User: The target is delta-aminolevulinic acid dehydratase: MAQANYKEALLEAQLDEDEGADILMVKPAMPYLDIIKGLKDQSNLPIAAYHVSGEYAMLKAAAMNGWLDEKAVVLEALMSIRRAGASVILTYYAKQAAKWLQE

The starting minibinder is: QEEGLFFFEKGDKEFLLVVVVDEKDENDKKVELELYEINEKNGKLKAKPKSFKDLSDEEAKEIAKEALKVLEALEKLQ

Predicted structure:
Amino acid sequence: MAQANYKEALLEAQLDEDEGADILMVKPAMPYLDIIKGLKDQSNLPIAAYHVSGEYAMLKAAAMNGWLDEKAVVLEALMSIRRAGASVILTYYAKQAAKWLQE
Amino acid sequence: QEEGLFFFEKGDKEFLLVVVVDEKDENDKKVELELYEINEKNGKLKAKPKSFKDLSDEEAKEIAKEALKVLEALEKLQ
Repeated sequence: MAQANYKEALLEAQLDEDEGADILMVKPAMPYLDIIKGLKDQSNLPIAAYHVSGEYAMLKAAAMNGWLDEKAVVLEALMSIRRAGASVILTYYAKQAAKWLQE
Repeated sequence: QEEGLFFFEKGDKEFLLVVVVDEKDENDKKVELELYEINEKNGKLKAKPKSFKDLSDEEAKEIAKEALKVLEALEKLQ
């Protein structure tokens, strides 16, 4: 993923789609919410976002130190990714998030 | 080992499929699935468990079909 160039990322995704991709991937997720939105606006393909181990570790560590409410910050992060346009989120929090959504 | 949240719509309903893949090697995968119906209440997303047995045959078939398409697409990316 090109870290600094929004238009280049969208062009690469369009080329992938034209070459027969069935899904578009953004990795990592939180630093690239704008890319997820751009892809959602330009493509009818499902957009997958990978909430990577580093993103997981930052939330887990802050919660373990008592600095943040884990449920609140994790759901906020996942909702941000979903609201940006991802219909698929890869995350180590998947099972826990589903439990929290039932409360 | 991978976990994912799959959001999709069928009719007027929105669903969440939680997928857990426990892979020991390329040819030995274990997949666990949990299905939820999604609603928004007071600006917050809420999930209610759904048994695959409680779906109509048509609903179950469509959900399974969508899940397989997404899983196959993700395998091509990896």

All structures and effects on binding are computed estimates, untested by experiment.

Does changing the binder's leucine 5 to glutamine, phenylalanine 6 to tyrosine and phenylalanine 7 to valine weaken or strengthen binding?

Reply: It greatly weakens predicted binding, so the starting design remains the incumbent. Originally, these residues pair backbones with target Ser87 and Ile89 and rest against Arg82, Val88, Thr91 and Ala94. The candidate has no reliable pose, so the cause is unclear.

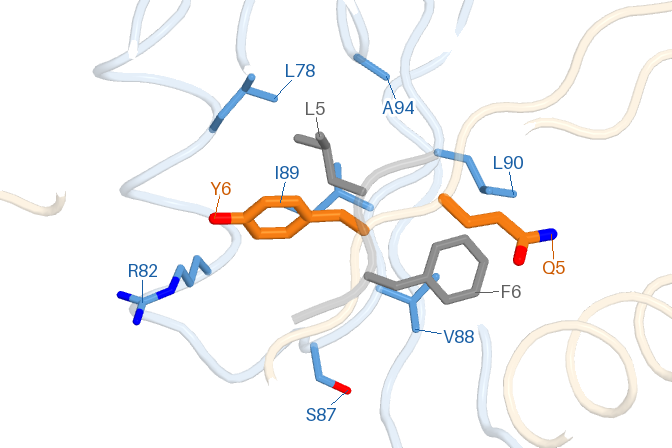
Leucine 5 to glutamine and phenylalanine 6 to tyrosine are overlaid on the earlier pose, with old side chains gray, new ones orange and target residues, including Val88 and Ala94, blue. Throughout, dashed lines are the polar contacts of just the one model drawn; the text follows the consensus of the predictions, so the two can differ.

User: Is a candidate with leucine 45 to asparagine and alanine 47 to valine worth synthesizing for tighter binding?

Reply: No, it is predicted to bind worse. Binder Leu45 packs against target Met79 and Arg82, which the polar asparagine only grazes. That loss is the likelier cause, since binder Val47 keeps the backbone hydrogen bond to target Leu101.

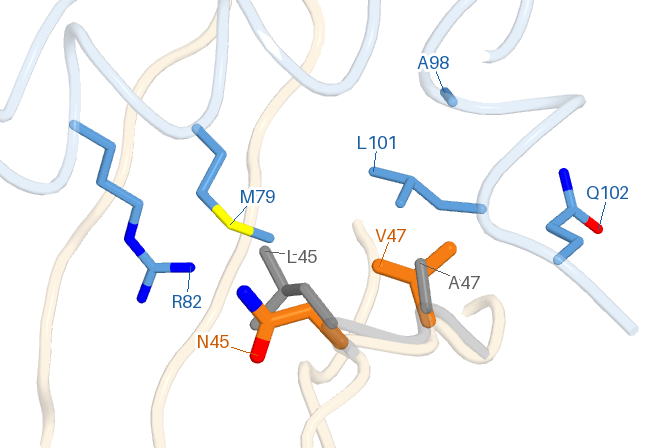
Leucine 45 to asparagine and alanine 47 to valine appear with target Met79, Arg82 and Leu101.

User: Should glycine 4 to arginine, phenylalanine 7 to methionine and leucine 77 to histidine enhance or reduce affinity?

Reply: They are expected to reduce it sharply. On the target, arginine gains Leu90, methionine keeps Arg82 and adds Ile89, and histidine keeps Met25 but loses Ile23. These modest shifts do not explain so large a drop.

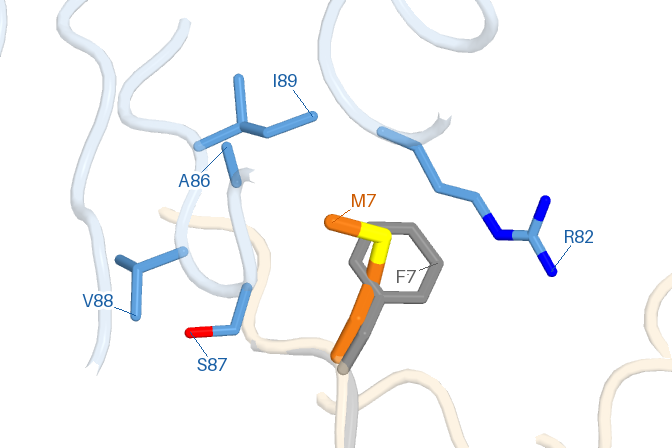
Phenylalanine 7 to methionine appears with target Arg82 and Ile89.

User: Do phenylalanine 7 to histidine and glutamate 32 to proline weaken or strengthen binding?

Reply: They weaken predicted binding severely, leaving no trustworthy pose. Histidine may cover target Arg82 less well than phenylalanine. Binder Glu32 hardly meets the target, but proline could disrupt its strand.

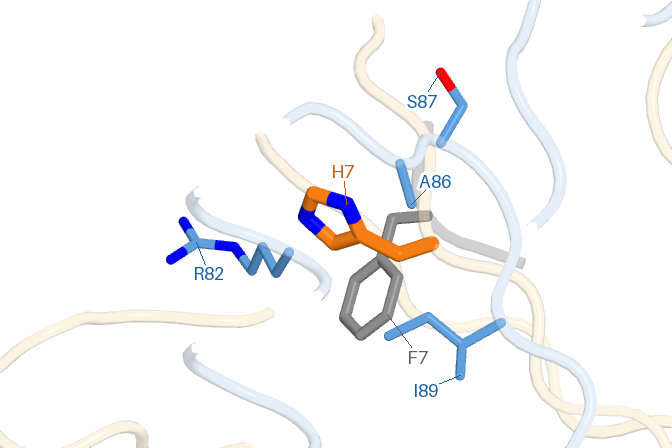
Phenylalanine 7 to histidine appears with target Arg82 and Ser87.

User: Is glutamate 3 to glutamine with lysine 76 to methionine worth making?

Reply: Yes, likely: predicted binding improves, and this becomes the incumbent. Binder Gln3 keeps the hydrogen bonds to the backbone of target Thr91, Ala94 and Lys95. On the binder's helix, Met76 trades a salt bridge with target Asp22 for nonpolar contact with Ile23 and Met25. Either substitution could be responsible.

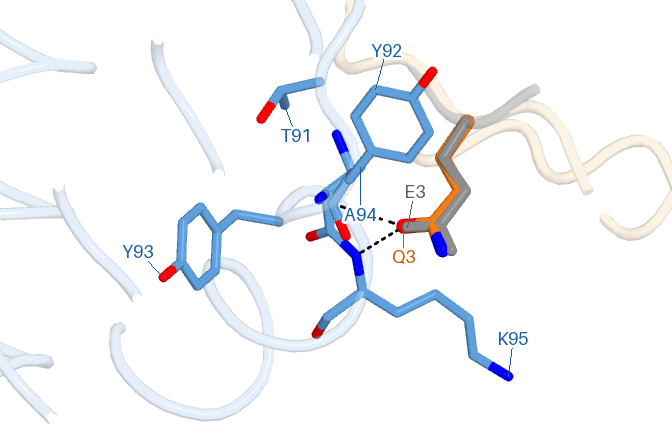
Glutamate 3 to glutamine appears with target Thr91, Ala94 and Lys95.

User: Are leucine 5 to lysine and leucine 74 to phenylalanine expected to enhance or reduce affinity?

Reply: A large reduction is expected. Binder Phe74 still meets target Leu90, but the binder's first strand loses its backbone pairing with target Ile89 and Thr91. Placing a charge in leucine's largely nonpolar site plausibly dislodges that strand.

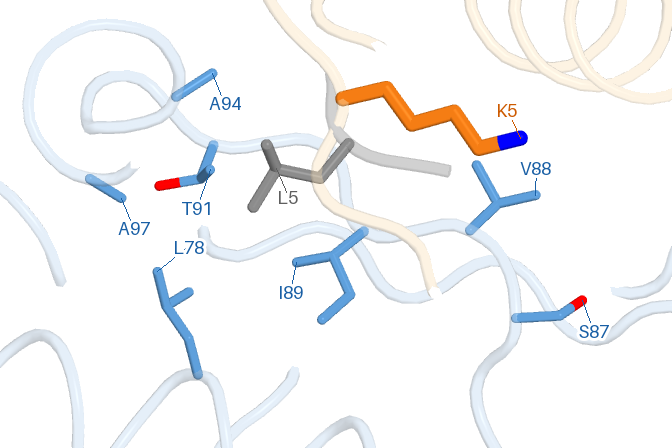
Leucine 5 to lysine appears with target Val88, Ile89 and Thr91.

User: Do leucine 5 to tyrosine and glutamate 14 to leucine weaken or strengthen binding?

Reply: They weaken it greatly in the prediction. Tyrosine preserves the strand pairing and reaches target Leu78 and Ala97, while leucine, on the binder's second strand, gives up the salt bridge to target Arg82. That loss may contribute, but it is not isolated.

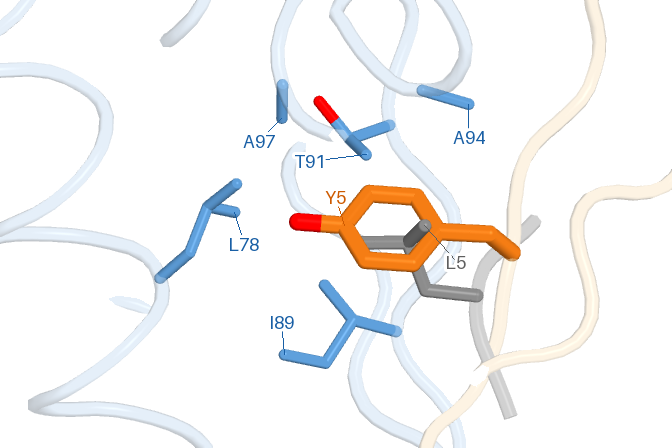
Leucine 5 to tyrosine appears with target Leu78, Ala94 and Ala97.

User: Is glutamate 34 to glutamine with leucine 45 to glycine worth synthesizing?

Reply: No, predicted binding is worse. Binder residue 34 only brushes target Lys95 either way, whereas glycine has no side chain to cover target Met79 and Arg82. This again suggests that the leucine's packing matters.

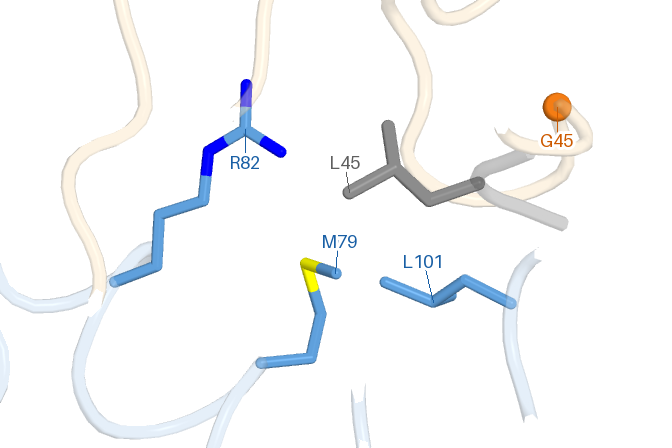
Leucine 45 to glycine appears with target Met79 and Arg82.

User: Should glutamate 14 to methionine, leucine 45 to lysine and glutamate 72 to lysine enhance or reduce affinity?

Reply: They are expected to reduce it greatly. Binder Lys72 replaces a like-charge encounter with a salt bridge to target Asp22. However, target Arg82 loses both its salt bridge and the leucine's packing, and binder Phe7 loses its backbone bond to target Ser87. The damage around that arginine seems to outweigh the gain.

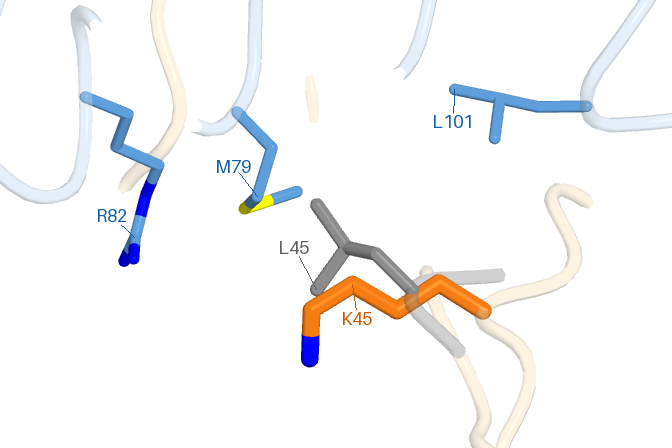
Leucine 45 to lysine appears with target Met79 and Arg82.

User: Do leucine 45 to glutamine and leucine 77 to tyrosine weaken or strengthen binding?

Reply: They weaken modeled binding. Glutamine makes scant contact with target Met79 and Arg82, much like asparagine. Tyrosine keeps target Tyr50 and exchanges Leu90 for Met25 and Lys27, though its own effect is uncertain.

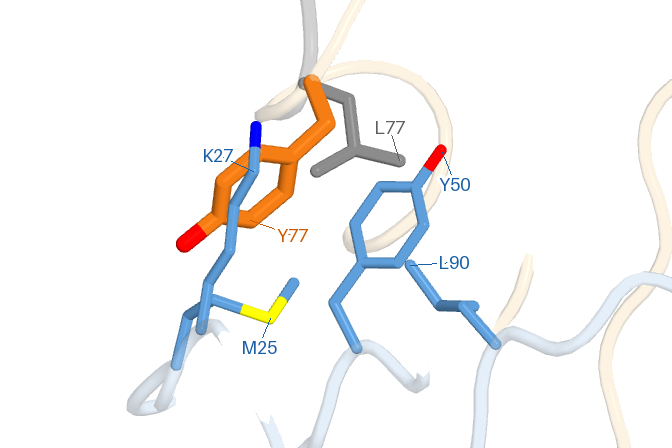
Leucine 77 to tyrosine appears with target Met25, Lys27 and Tyr50.

User: Is leucine 5 to methionine with phenylalanine 6 to alanine worth making?

Reply: Yes, it is predicted to bind more tightly and becomes the incumbent. Methionine keeps the backbone bond to target Ile89 and nestles against Ile89 and Ala94, while alanine largely gives up target Ser87 and Val88. Binder Glu34 also gains a salt bridge to target Lys95. The flexible methionine may fit better, or removing the ring may help the strand settle.

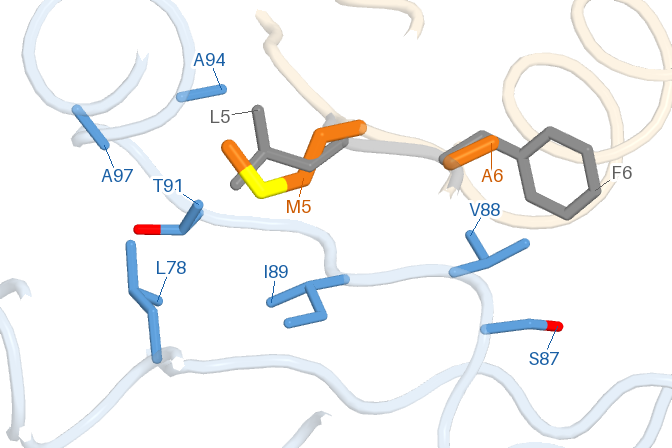
Leucine 5 to methionine and phenylalanine 6 to alanine appear with target Val88, Ile89 and Ala94.

User: Are methionine 5 to tyrosine, phenylalanine 7 to tyrosine and glutamate 34 to methionine expected to enhance or reduce affinity?

Reply: They are expected to do neither, so the incumbent stays. Binder Tyr5 adds target Leu78, and binder Tyr7 keeps a ring against target Arg82. Methionine touches target Lys95 without the salt bridge. Tyrosine thus seems tolerable at binder position 5, pointing suspicion for its earlier drop toward glutamate 14 to leucine.

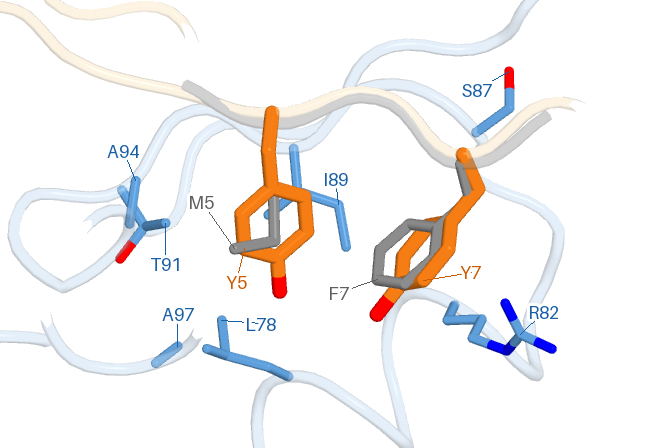
Methionine 5 to tyrosine and phenylalanine 7 to tyrosine appear with target Leu78 and Arg82.

User: Do methionine 76 to serine and leucine 77 to valine weaken or strengthen binding?

Reply: Neither; predicted binding is steady, and the incumbent stays. Valine retains target Met25, Tyr50 and Leu90. Serine loses most of the contact with target Ile23 and Met25, suggesting that the methionine's packing is dispensable.

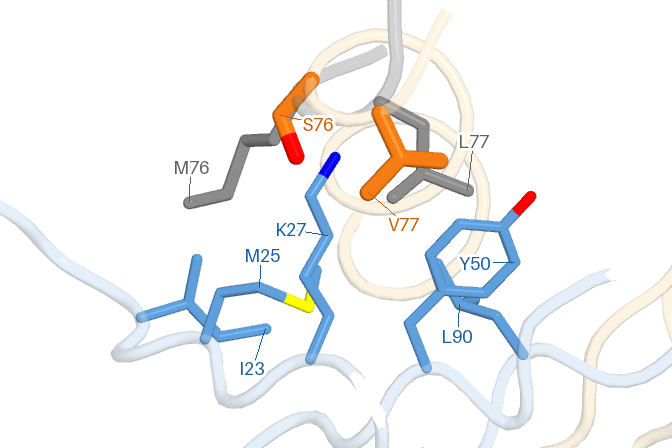
Methionine 76 to serine and leucine 77 to valine appear with target Ile23, Met25 and Tyr50.

User: Is glutamate 14 to arginine with leucine 45 to tryptophan worth synthesizing?

Reply: Probably not; predicted binding looks unchanged, and neither is kept. The salt bridge to target Arg82 disappears, while tryptophan covers target Met79 and Arg82 and extends to Leu78 and Leu101. Broader packing may compensate, or the bridge may matter less than it seemed.

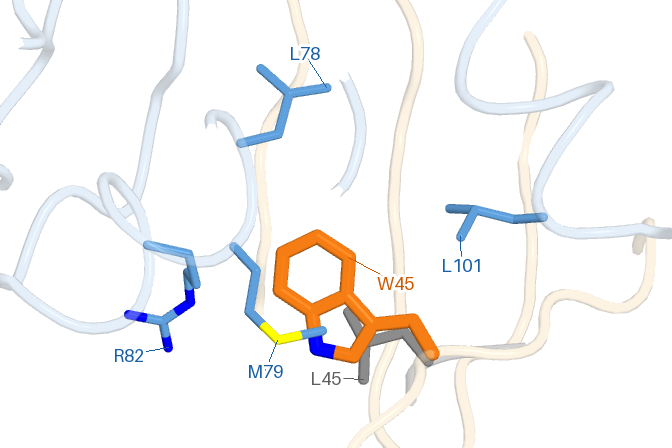
Leucine 45 to tryptophan appears with target Leu78, Met79, Arg82 and Leu101.

User: Should methionine 5 to valine and alanine 47 to valine enhance or reduce affinity?

Reply: Neither is expected, so the incumbent holds. Binder Val5 maintains contact with target Ile89 and Ala94, and binder Val47 adds target Gln102 alongside Leu101. Both keep their backbone bonds, consistent with valine's preference for strands.

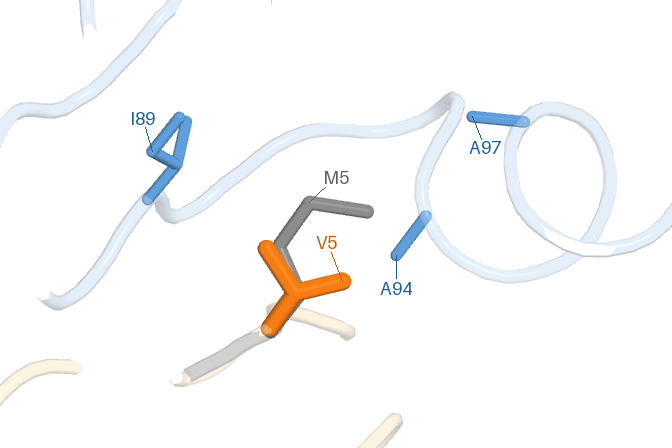
Methionine 5 to valine appears with target Ile89 and Ala94.

User: Do glutamate 66 to glutamine, lysine 69 to leucine and leucine 77 to alanine weaken or strengthen binding?

Reply: They strengthen predicted binding, giving a new incumbent. Binder residue 66 has no stable target contact before or after. The new leucine keeps target Pro46 and adds Ile23. Alanine leaves target Met25 and Leu90 but retains Tyr50, and its backbone hydrogen-bonds to target Lys27. Added nonpolar contact and a smaller helix end may seat the helix better, though no substitution is isolated.

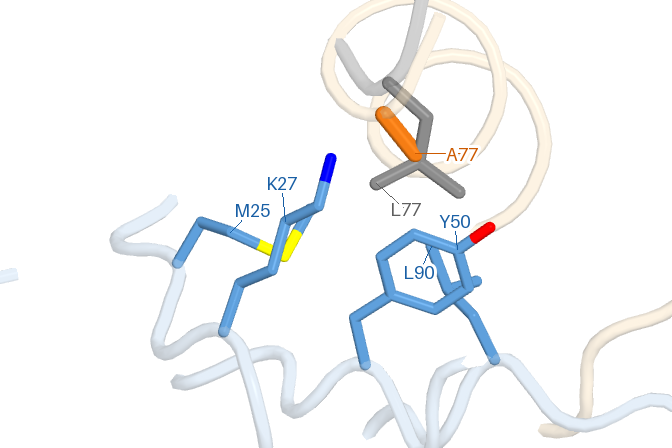
Leucine 77 to alanine appears with target Lys27 and Tyr50.

User: Is glutamine 1 to leucine with methionine 5 to phenylalanine worth making?

Reply: Probably not; modeled binding is about the same, and the incumbent stays. Binder residue 1 only skims target Tyr92 either way. Phenylalanine adds target Leu78 and Thr91, while binder Ala77 loses its bond to target Lys27, possibly offsetting that gain.

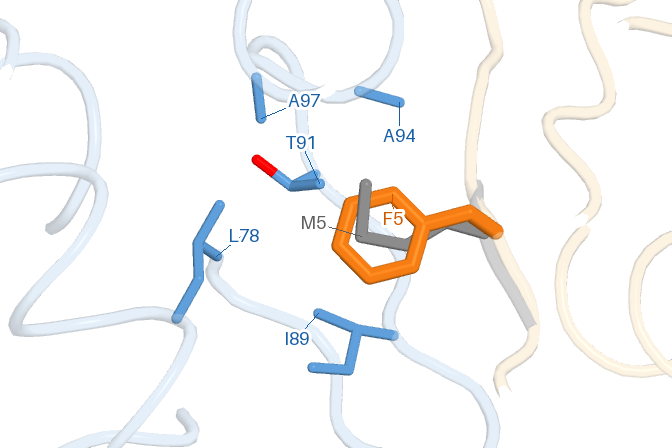
Methionine 5 to phenylalanine appears with target Leu78, Ile89 and Thr91.

User: Which design is best overall, and what does this target want?

Reply: The best is the last incumbent: QEQGMAFFEKGDKEFLLVVVVDEKDENDKKVELELYEINEKNGKLKAKPKSFKDLSDEEAKEIAKQALLVLEALEMAQ

It carries glutamate 3 to glutamine, leucine 5 to methionine, phenylalanine 6 to alanine, glutamate 66 to glutamine, lysine 69 to leucine, lysine 76 to methionine and leucine 77 to alanine. It is predicted to bind far better than the start, with a confidently modeled interface.

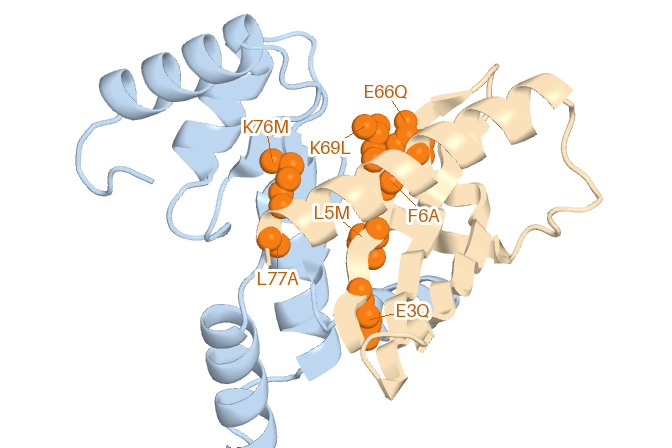
The final complex shows the target in pale blue, the binder in pale orange and the substituted side chains as orange spheres.

The predictions favor a binder whose positions 3, 5 and 7 pair backbones with target Thr91, Ile89 and Ser87, and whose position 47 pairs with target Leu101. In the binder, glutamine suits position 3, and position 6 needs no ring. Position 5 accepts hydrophobic or aromatic side chains of varied size, while position 7 appears to want phenylalanine or tyrosine.

Around target Met79 and Arg82, they favor leucine or tryptophan at binder position 45. Binder Glu14 is sensible to keep, since its loss is tolerated only alongside that tryptophan. On the binder's helix, they favor Leu69 against target Ile23 and Pro46, combined with a small residue at binder position 77.

They argue against glutamine or lysine at binder position 5, valine, methionine or histidine at 7, and glycine or polar side chains at 45. Each preference is an inference, because every candidate combines substitutions.